Fitting a nanobody to a polar helical face of Cas2

A helix lined with glutamate, lysine, histidine and serine is an awkward surface to bind. Its polar groups are content in water, so a binder must replace the hydrogen bonds it displaces while finding nonpolar surface to cover. That is the problem posed by this site on the CRISPR-associated endoribonuclease Cas2, approached here with a nanobody. Every structure and binding effect below is a computational prediction, and none is a laboratory measurement.

The target sequence: MFVIVTYDIVEARSLNRIRRILRKYLTWTQNSVFEGNITEGKLHKCISEIENIIDNSEDSIYVYEIKNPNSIKKKCYGIDKYSDEMFI

The starting nanobody: EVQLQASGGGLVQAGGSLRLSCAASRSIAGVLAAGWYRQAPGKQRELVASITKRGLVFYPDSVKGRFAISRDNAENTVYLQMNSLKPEDTAVYYCNTFYSIDREFWGQGTQVTVSS

Predicted starting complex, target first:
């Protein structure tokens, strides 16, 4: 399945650890956004690492699970830091 | 370095129940996720249940409501309760303990056969 993970992490040390975890499973696309194809098993393992360090009272993470990637169109305006997609 | 022993499989009729056990040779208190996977002949291994250190559980739709995972850190054991078994649940069931992407362990598996 394809997933998009967005986060808002208050403490800088936790933020750096979350990013390091997410890079093991997904692609970093924006300041607080990771995305990519992943199995359910690997996604749950990724979440288990995040749960181990997140502060439930101040931090938030959203996982958008997309079973049909064709139902979503991704458009890039400006520079595409991950791939070379130009709209001009 | 961690040994996982899966047991509790066997032959059962459709609609029946089985309880699988996965005994670890070392403490599982630090395990971030423990899970059960299954593999039928000619198919890829698939996740059927997972539980995190904080107790978050996951089940795919194919088993949700019929299977229940639990972990007992004092006994270093992970359990899978399987109810309302169907012939399509026939597979080798493997337990897994996950510490990080480079540090996880697998049991040898236990056969579950559900007759119609």
């Amino acid at each position: 399945m394809f997933v998009i993970v967005t986060y808002d992490i208050v403490e800088a040390r936790s933020l750096n650890r979350i990013r390091r975890i997410l890079r093991k499973y997904l692609t970093w696309t924006q300041n607080s956004v990771f995305e990519g194809n992943i199995t359910e098993g690997k996604l749950h393992k990724c979440i288990s690492e995040i749960e181990n360090i997140i502060d439930n009272s101040e931090d938030s993470i959203y996982v958008y699970e997309i079973k049909n990637p064709n139902s979503i169109k991704k458009k890039c305006y400006g520079i595409d830091k991950y791939s070379d997609e130009m709209f001009i | 370095e961690v040994q996982l022993q899966a047991s509790g499989g066997g032959l059962v009729q459709a609609g029946g129940s089985l309880r699988l056990s996965c005994a670890a040779s070392r403490s599982i208190a630090g395990v971030l996720a423990a899970g059960w996977y299954r593999q039928a002949p000619g198919k890829q291994r698939e996740l059927v249940a997972s539980i995190t250190k904080r107790g978050l559980v996951f089940y795919p739709d194919s088993v949700k409501g019929r299977f229940a995972i639990s972990r007992d850190n004092a006994e270093n054991t992970v359990y899978l309760q399987m109810n309302s078994l169907k012939p399509e649940d026939t597979a080798v069931y493997y337990c897994n303990t996950f510490y990080s992407i480079d540090r996880e362990f697998w049991g040898q598996g236990t056969q579950v056969t559900v007759s119609s």

Residues are numbered sequentially along each chain, with no antibody scheme. The nanobody starts out mainly against the target helix running from Glu40 to Asn52. Its CDR2 covers the target's Glu40, His44, Ser48 and Glu51, while CDR1 reaches Ser48, Glu49 and Asn52. CDR3 surrounds the target's Lys45 and extends to Lys24 and Tyr25 on a neighbouring helix. Every swap is in the nanobody, and each step is judged against the working design, the best one so far.

The first step, Leu32Trp + Ser50Ala, is predicted to reduce affinity sharply. Leu32 in CDR1 rests against the target's Ser48, Glu49 and Asn52, and Ser50 in CDR2 hydrogen-bonds to the target's His44. The variant has no reliable placement on Cas2. A bulky indole may crowd the helix, and alanine has no hydroxyl to offer, but the two effects cannot be separated.

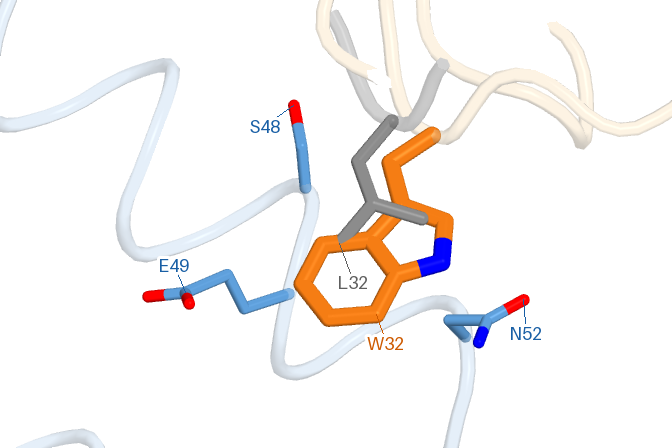
Leu32Trp beside the target's Ser48, Glu49 and Asn52, with the old side chain gray, the new one orange and target residues blue. The close-ups each come from a single predicted structure, whose polar contacts are dashed; some don't hold up in repeat predictions, and the text doesn't count them.

Ile51His + Arg54Lys, both in CDR2, seems not to matter for predicted binding. Ile51 only grazes the target's His44, and histidine finds no steady partner. Lys54 still lies along the target's Glu51 but lacks arginine's hydrogen bond to that residue's backbone, while the nanobody's Tyr37 picks up the target's Gly41. These small changes leave no net gain, and the pair is dropped.

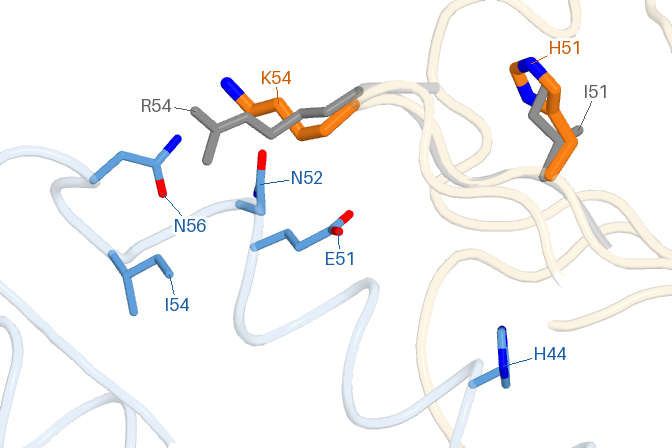
Ile51His and Arg54Lys with the target's His44, Glu51 and Asn52.

Computed against the working design, Leu56Pro + Phe98Leu is strongly negative for binding. Leu56 in CDR2 brushes the target's His44, Ile47 and Glu51, and Phe98 in CDR3 lies against the target's Lys45 and Glu49. No dependable complex emerges. Proline could distort CDR2, and leucine gives up a flat ring suited to covering the methylenes of lysine and glutamate, so either may be responsible.

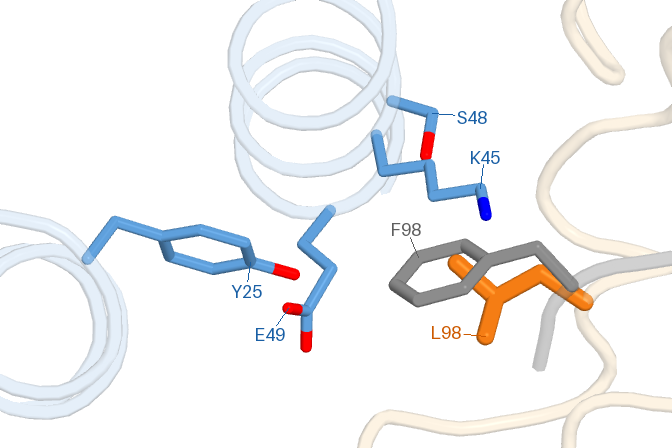
Phe98Leu, laid onto the earlier design's pose, near the target's Tyr25, Lys45, Ser48 and Glu49.

The Ile51Thr substitution is predicted to be neutral for affinity. Threonine skims the target's His44 just as isoleucine does, and the nanobody's Tyr37 again meets the target's Gly41. Position 51 appears to contribute little directly, and the starting sequence stays in place.

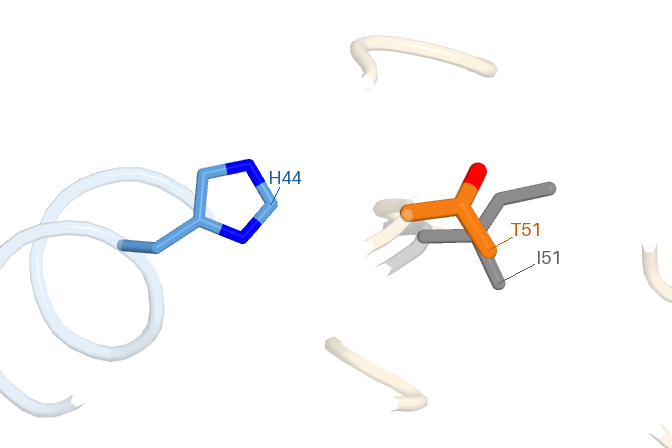
Ile51Thr next to the target's His44.

Phe98Trp seems to hurt predicted binding badly. Where phenylalanine covers the target's Lys45 and Glu49, tryptophan leaves the nanobody without a credible docking position. This swap comes alone, so it shows that aromatic character is not sufficient. The likely reading is that this spot is particular about the size and shape of the ring.

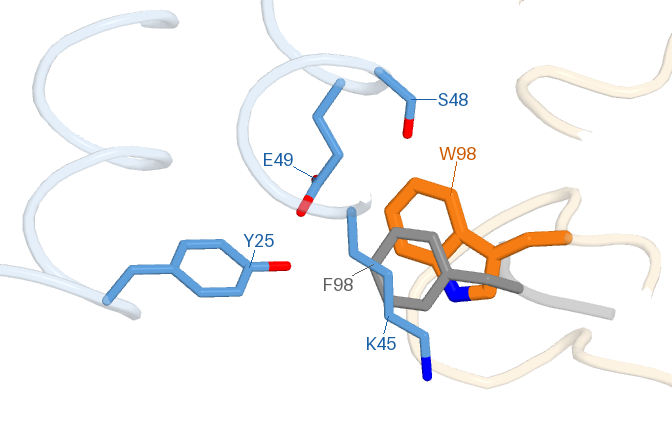
Phe98Trp with the target's Tyr25, Lys45, Ser48 and Glu49.

For Leu56Ile, the computed outcome is negative for binding. Leucine's light touches on the target's His44, Ile47 and Glu51 give way to firmer contact with Glu51 alone. Branching nearer the backbone may suit this loop less well, though the contacts offer no clear cause.

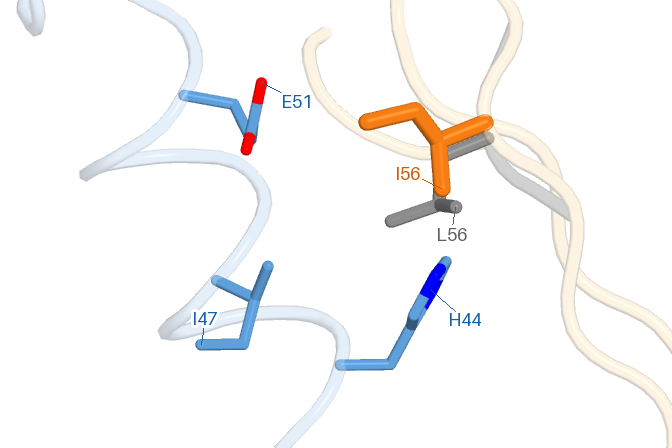
Leu56Ile beside the target's His44, Ile47 and Glu51.

The Thr52Asn + Phe98Asp pair is expected to lower affinity greatly. Thr52 in CDR2 nestles against the target's His44, Ser48 and Glu51, hydrogen-bonding to the last, and with both swaps the binding mode becomes uncertain. Aspartate might pair with the target's Lys45, but it removes the ring and brings negative charge near Glu49. The asparagine may share the blame.

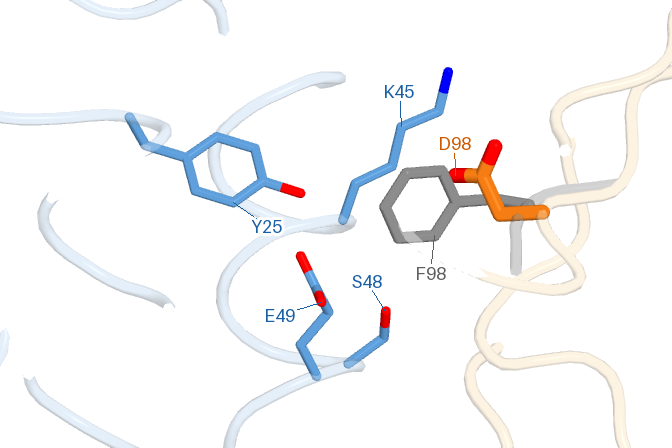
Phe98Asp, laid onto the earlier design's pose, among the target's Tyr25, Lys45, Ser48 and Glu49.

Asn96Glu in CDR3 appears to make little difference to modelled binding. A hydrogen bond to the target's Lys45 becomes a salt bridge. That lysine already pairs with the nanobody's Glu104, so a second carboxylate may barely repay the cost of shedding its water. Asn96 remains.

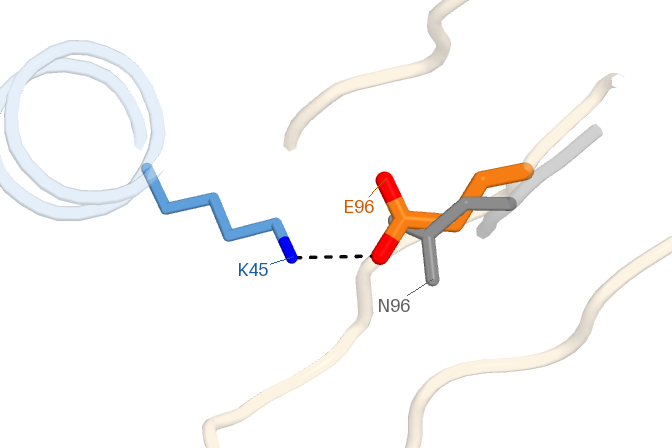
Asn96Glu facing the target's Lys45.

Set against the working design, Leu32Met + Leu56Phe comes out negative for computed binding. Met32 keeps the target's Asn52 but loses Ser48 and Glu49, and Phe56 leans only on the target's Glu51. Thinner coverage of the helix by CDR1 is a plausible cause, although position 56 could contribute too.

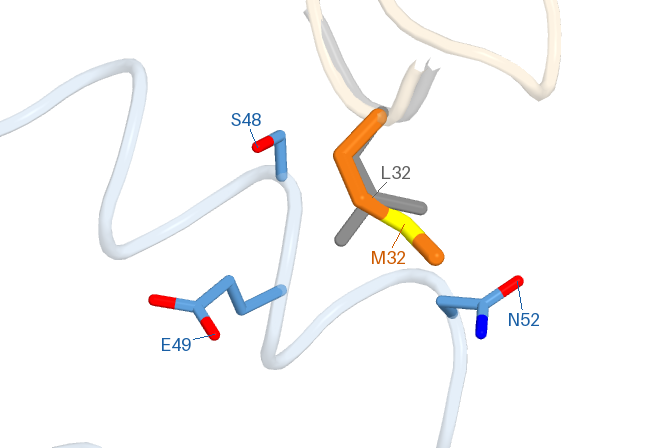
Leu32Met with the target's Ser48, Glu49 and Asn52.

Arg54Lys + Phe58His is predicted to enhance affinity. Lys54 this time keeps both the contact with the target's Glu51 and the hydrogen bond to its backbone. Phe58 in CDR2 simply rests on the target's Glu40 and His44, whereas histidine stays against His44 and hydrogen-bonds to Glu40. The nanobody's Leu47 also reaches the target's Glu40, and its Tyr37 meets Gly41. A ring with a polar edge makes sense beside a carboxylate, but neither swap is tested alone. Both enter the working design.

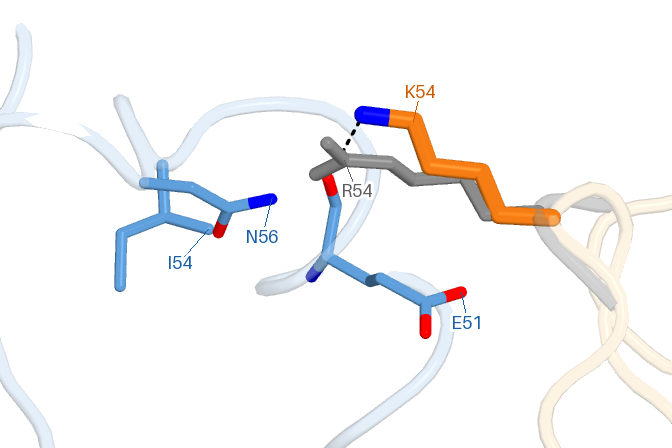
Arg54Lys near the target's Glu51, Ile54 and Asn56.

Leu56Ser seems to leave predicted binding where it is. Serine replaces leucine's glancing contacts with a hydrogen bond to the target's Glu51, and the nanobody's Thr52 settles against the same residue. However, the nanobody's His58 loses its bond to the target's Glu40. Gain and loss may cancel, and the swap is not kept.

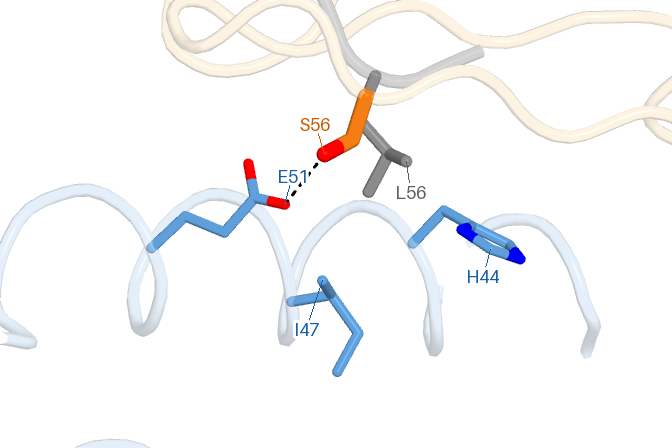
Leu56Ser beside the target's His44, Ile47 and Glu51.

Thr52Asn, now on its own, is computed to be negative for binding. Asparagine retains threonine's contact with the target's Ser48 and its hydrogen bond to Glu51, and even adds a bond to Ser48. The contacts do not explain the decline, and an extra hydrogen bond evidently guarantees nothing.

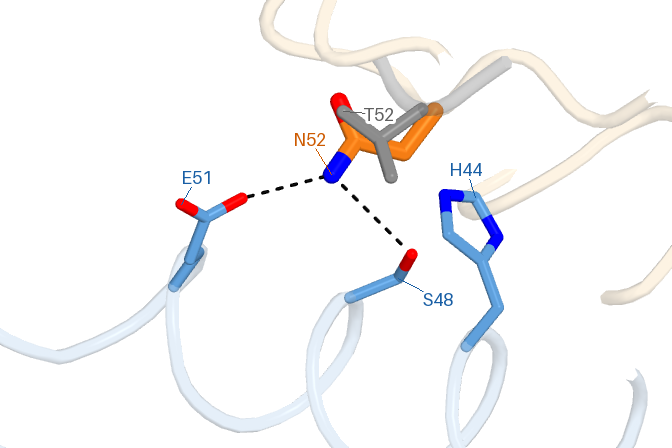
Thr52Asn with the target's His44, Ser48 and Glu51.

The Ser50Thr + Thr52Ile combination is predicted to cause a large loss of affinity. The two original hydroxyls bond to the target's His44 and Glu51 respectively, and the variant cannot be placed with any assurance. Isoleucine has no way to keep the bond to Glu51, while threonine's added methyl at position 50 might disturb the fit at His44.

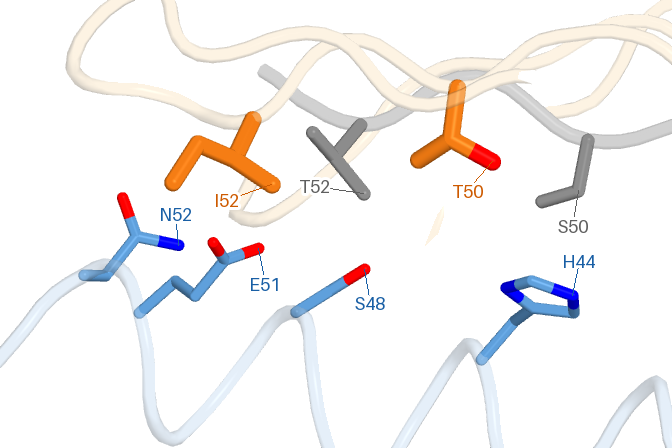
Ser50Thr and Thr52Ile along the target's His44, Ser48, Glu51 and Asn52.

Ser50Ala + Phe98Leu looks very damaging to modelled binding. It removes both the hydroxyl that meets the target's His44 and the ring over Lys45 and Glu49, and no trustworthy arrangement remains. Each swap has appeared in an earlier pair that fared as poorly, but neither is isolated.

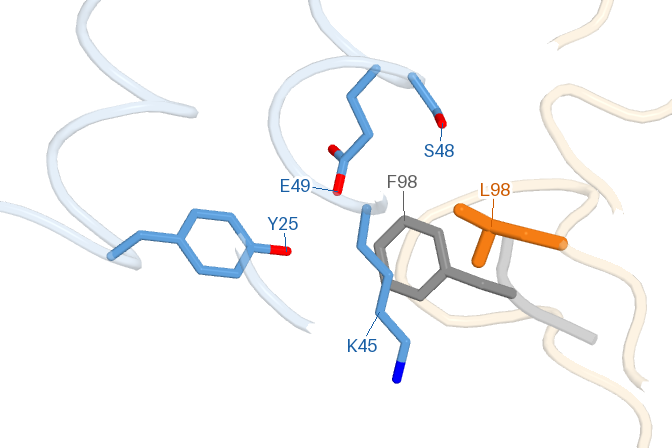
Phe98Leu near the target's Tyr25, Lys45, Ser48 and Glu49.

Compared with the working design, Phe98Gln + Glu104Arg is strongly negative for computed binding. Glutamine takes away the ring covering the target's Lys45 and Glu49, and arginine puts a positive charge where CDR3 had a salt bridge to Lys45. The docking is again unresolved, plausibly because that lysine loses two partners at once.

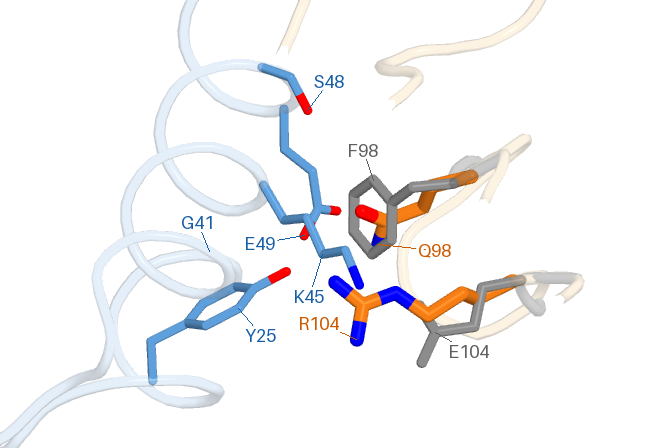
Phe98Gln and Glu104Arg, laid onto the earlier design's pose, with the target's Tyr25, Gly41, Lys45 and Glu49.

The Ser50Met + Ile51Phe substitutions are predicted to reduce affinity. Methionine trades serine's hydrogen bond to the target's His44 for contact with Gly41, His44 and Lys45, so a longer side chain can be accommodated. Phe51 has no lasting partner. The nanobody's Leu56 gains the target's His44 and its Asp102 forms a salt bridge to Lys24, but its Tyr37 and Leu47 leave the target's Gly41 and its Thr52 loses the bond to Glu51. The interface seems to shift, at a net cost.

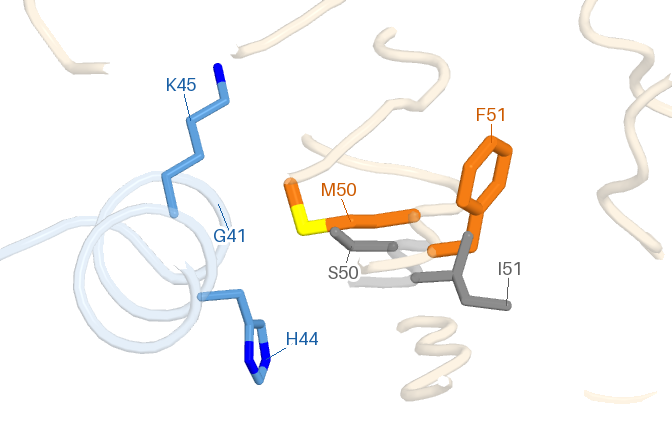
Ser50Met and Ile51Phe with the target's Gly41, His44 and Lys45.

Ala33Phe + Val57Phe seems to help predicted binding. Ala33 in CDR1 hardly reaches the target's Ser48, whereas phenylalanine extends onto His44 and Lys45. In CDR2, Val57 grazes the target's His44, and Phe57 makes no consistent contact. The nanobody's Leu56 now presses on the target's Glu51, while its Lys54 loses the backbone bond there. Phe33 filling unused space is the natural inference, though an indirect effect of Phe57 cannot be excluded. Both are carried forward.

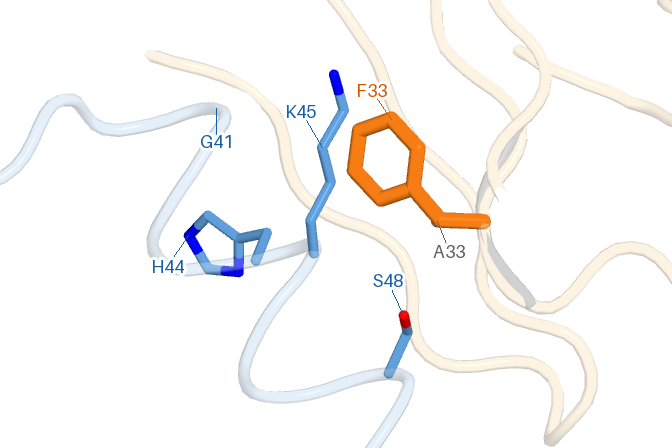
Ala33Phe beside the target's Gly41, His44, Lys45 and Ser48.

Leu56Ser, computed against this new working design, is positive for binding. Leucine merely lies against the target's Glu51, but serine hydrogen-bonds to both His44 and Glu51. The nanobody's Ser50 regains its bond to the target's His44, its Thr52 closes on that histidine, and its framework Asp61 forms a salt bridge to the target's Lys67. The nanobody's His58 gives up a bond to His44 but holds the one to Glu40. The same swap was neutral earlier, so the two added phenylalanines presumably change how CDR2 sits. Ser56 is kept.

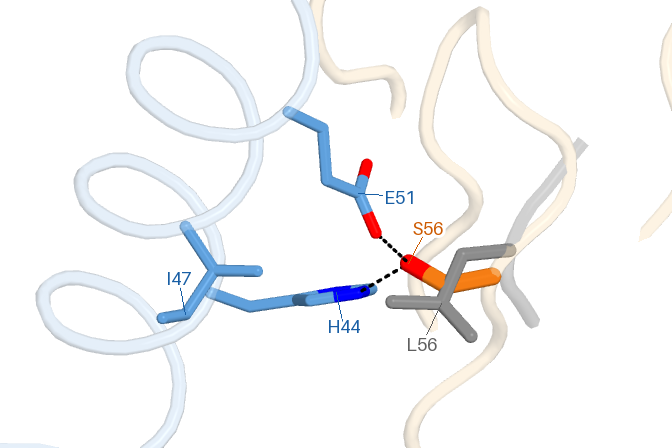
Leu56Ser with the target's His44, Ile47 and Glu51.

The best design overall carries Ala33Phe + Arg54Lys + Leu56Ser + Val57Phe + Phe58His. Its modelled interface is well defined, and its predicted binding is far better than that of the starting nanobody.

The final sequence: EVQLQASGGGLVQAGGSLRLSCAASRSIAGVLFAGWYRQAPGKQRELVASITKKGSFHYPDSVKGRFAISRDNAENTVYLQMNSLKPEDTAVYYCNTFYSIDREFWGQGTQVTVSS

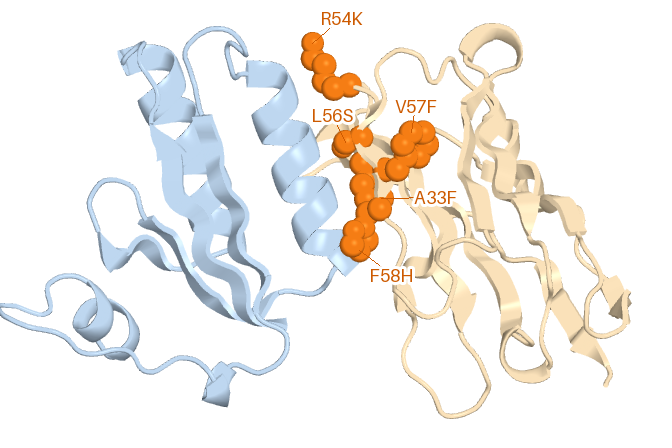
The final complex, with Cas2 pale blue, the nanobody pale orange and side chains that differ from the start as orange spheres.

The predictions favor small hydroxyl side chains facing the target's His44 and Glu51: serine at nanobody position 50, threonine at 52 and, once Phe33 and Phe57 are present, serine at 56. The nanobody's His58 offers the target's Glu40 a hydrogen bond from a ring, and its Lys54 lies along Glu51. Around the target's Lys45, the preferred arrangement is phenylalanine at nanobody positions 33 and 98, with Asn96 and Glu104 as polar partners. The nanobody's Leu32, Leu47 and Ile101 supply aliphatic cover at the edges, and its Asp61 meets the target's Lys67.

Above all, the predictions argue against replacing Phe98, since every variant that does so fares much worse, including tryptophan alone. They also discourage asparagine at 52 and isoleucine at 56 and, on the weaker evidence of paired swaps, changing Leu32 or Ser50 or reversing the charge at 104. Changing position 51 or adding an acid at 96 brings no computed benefit. What the models favor on this helix is close-fitting rings over its histidine and lysine, with short hydrogen-bonding groups placed to meet its polar atoms.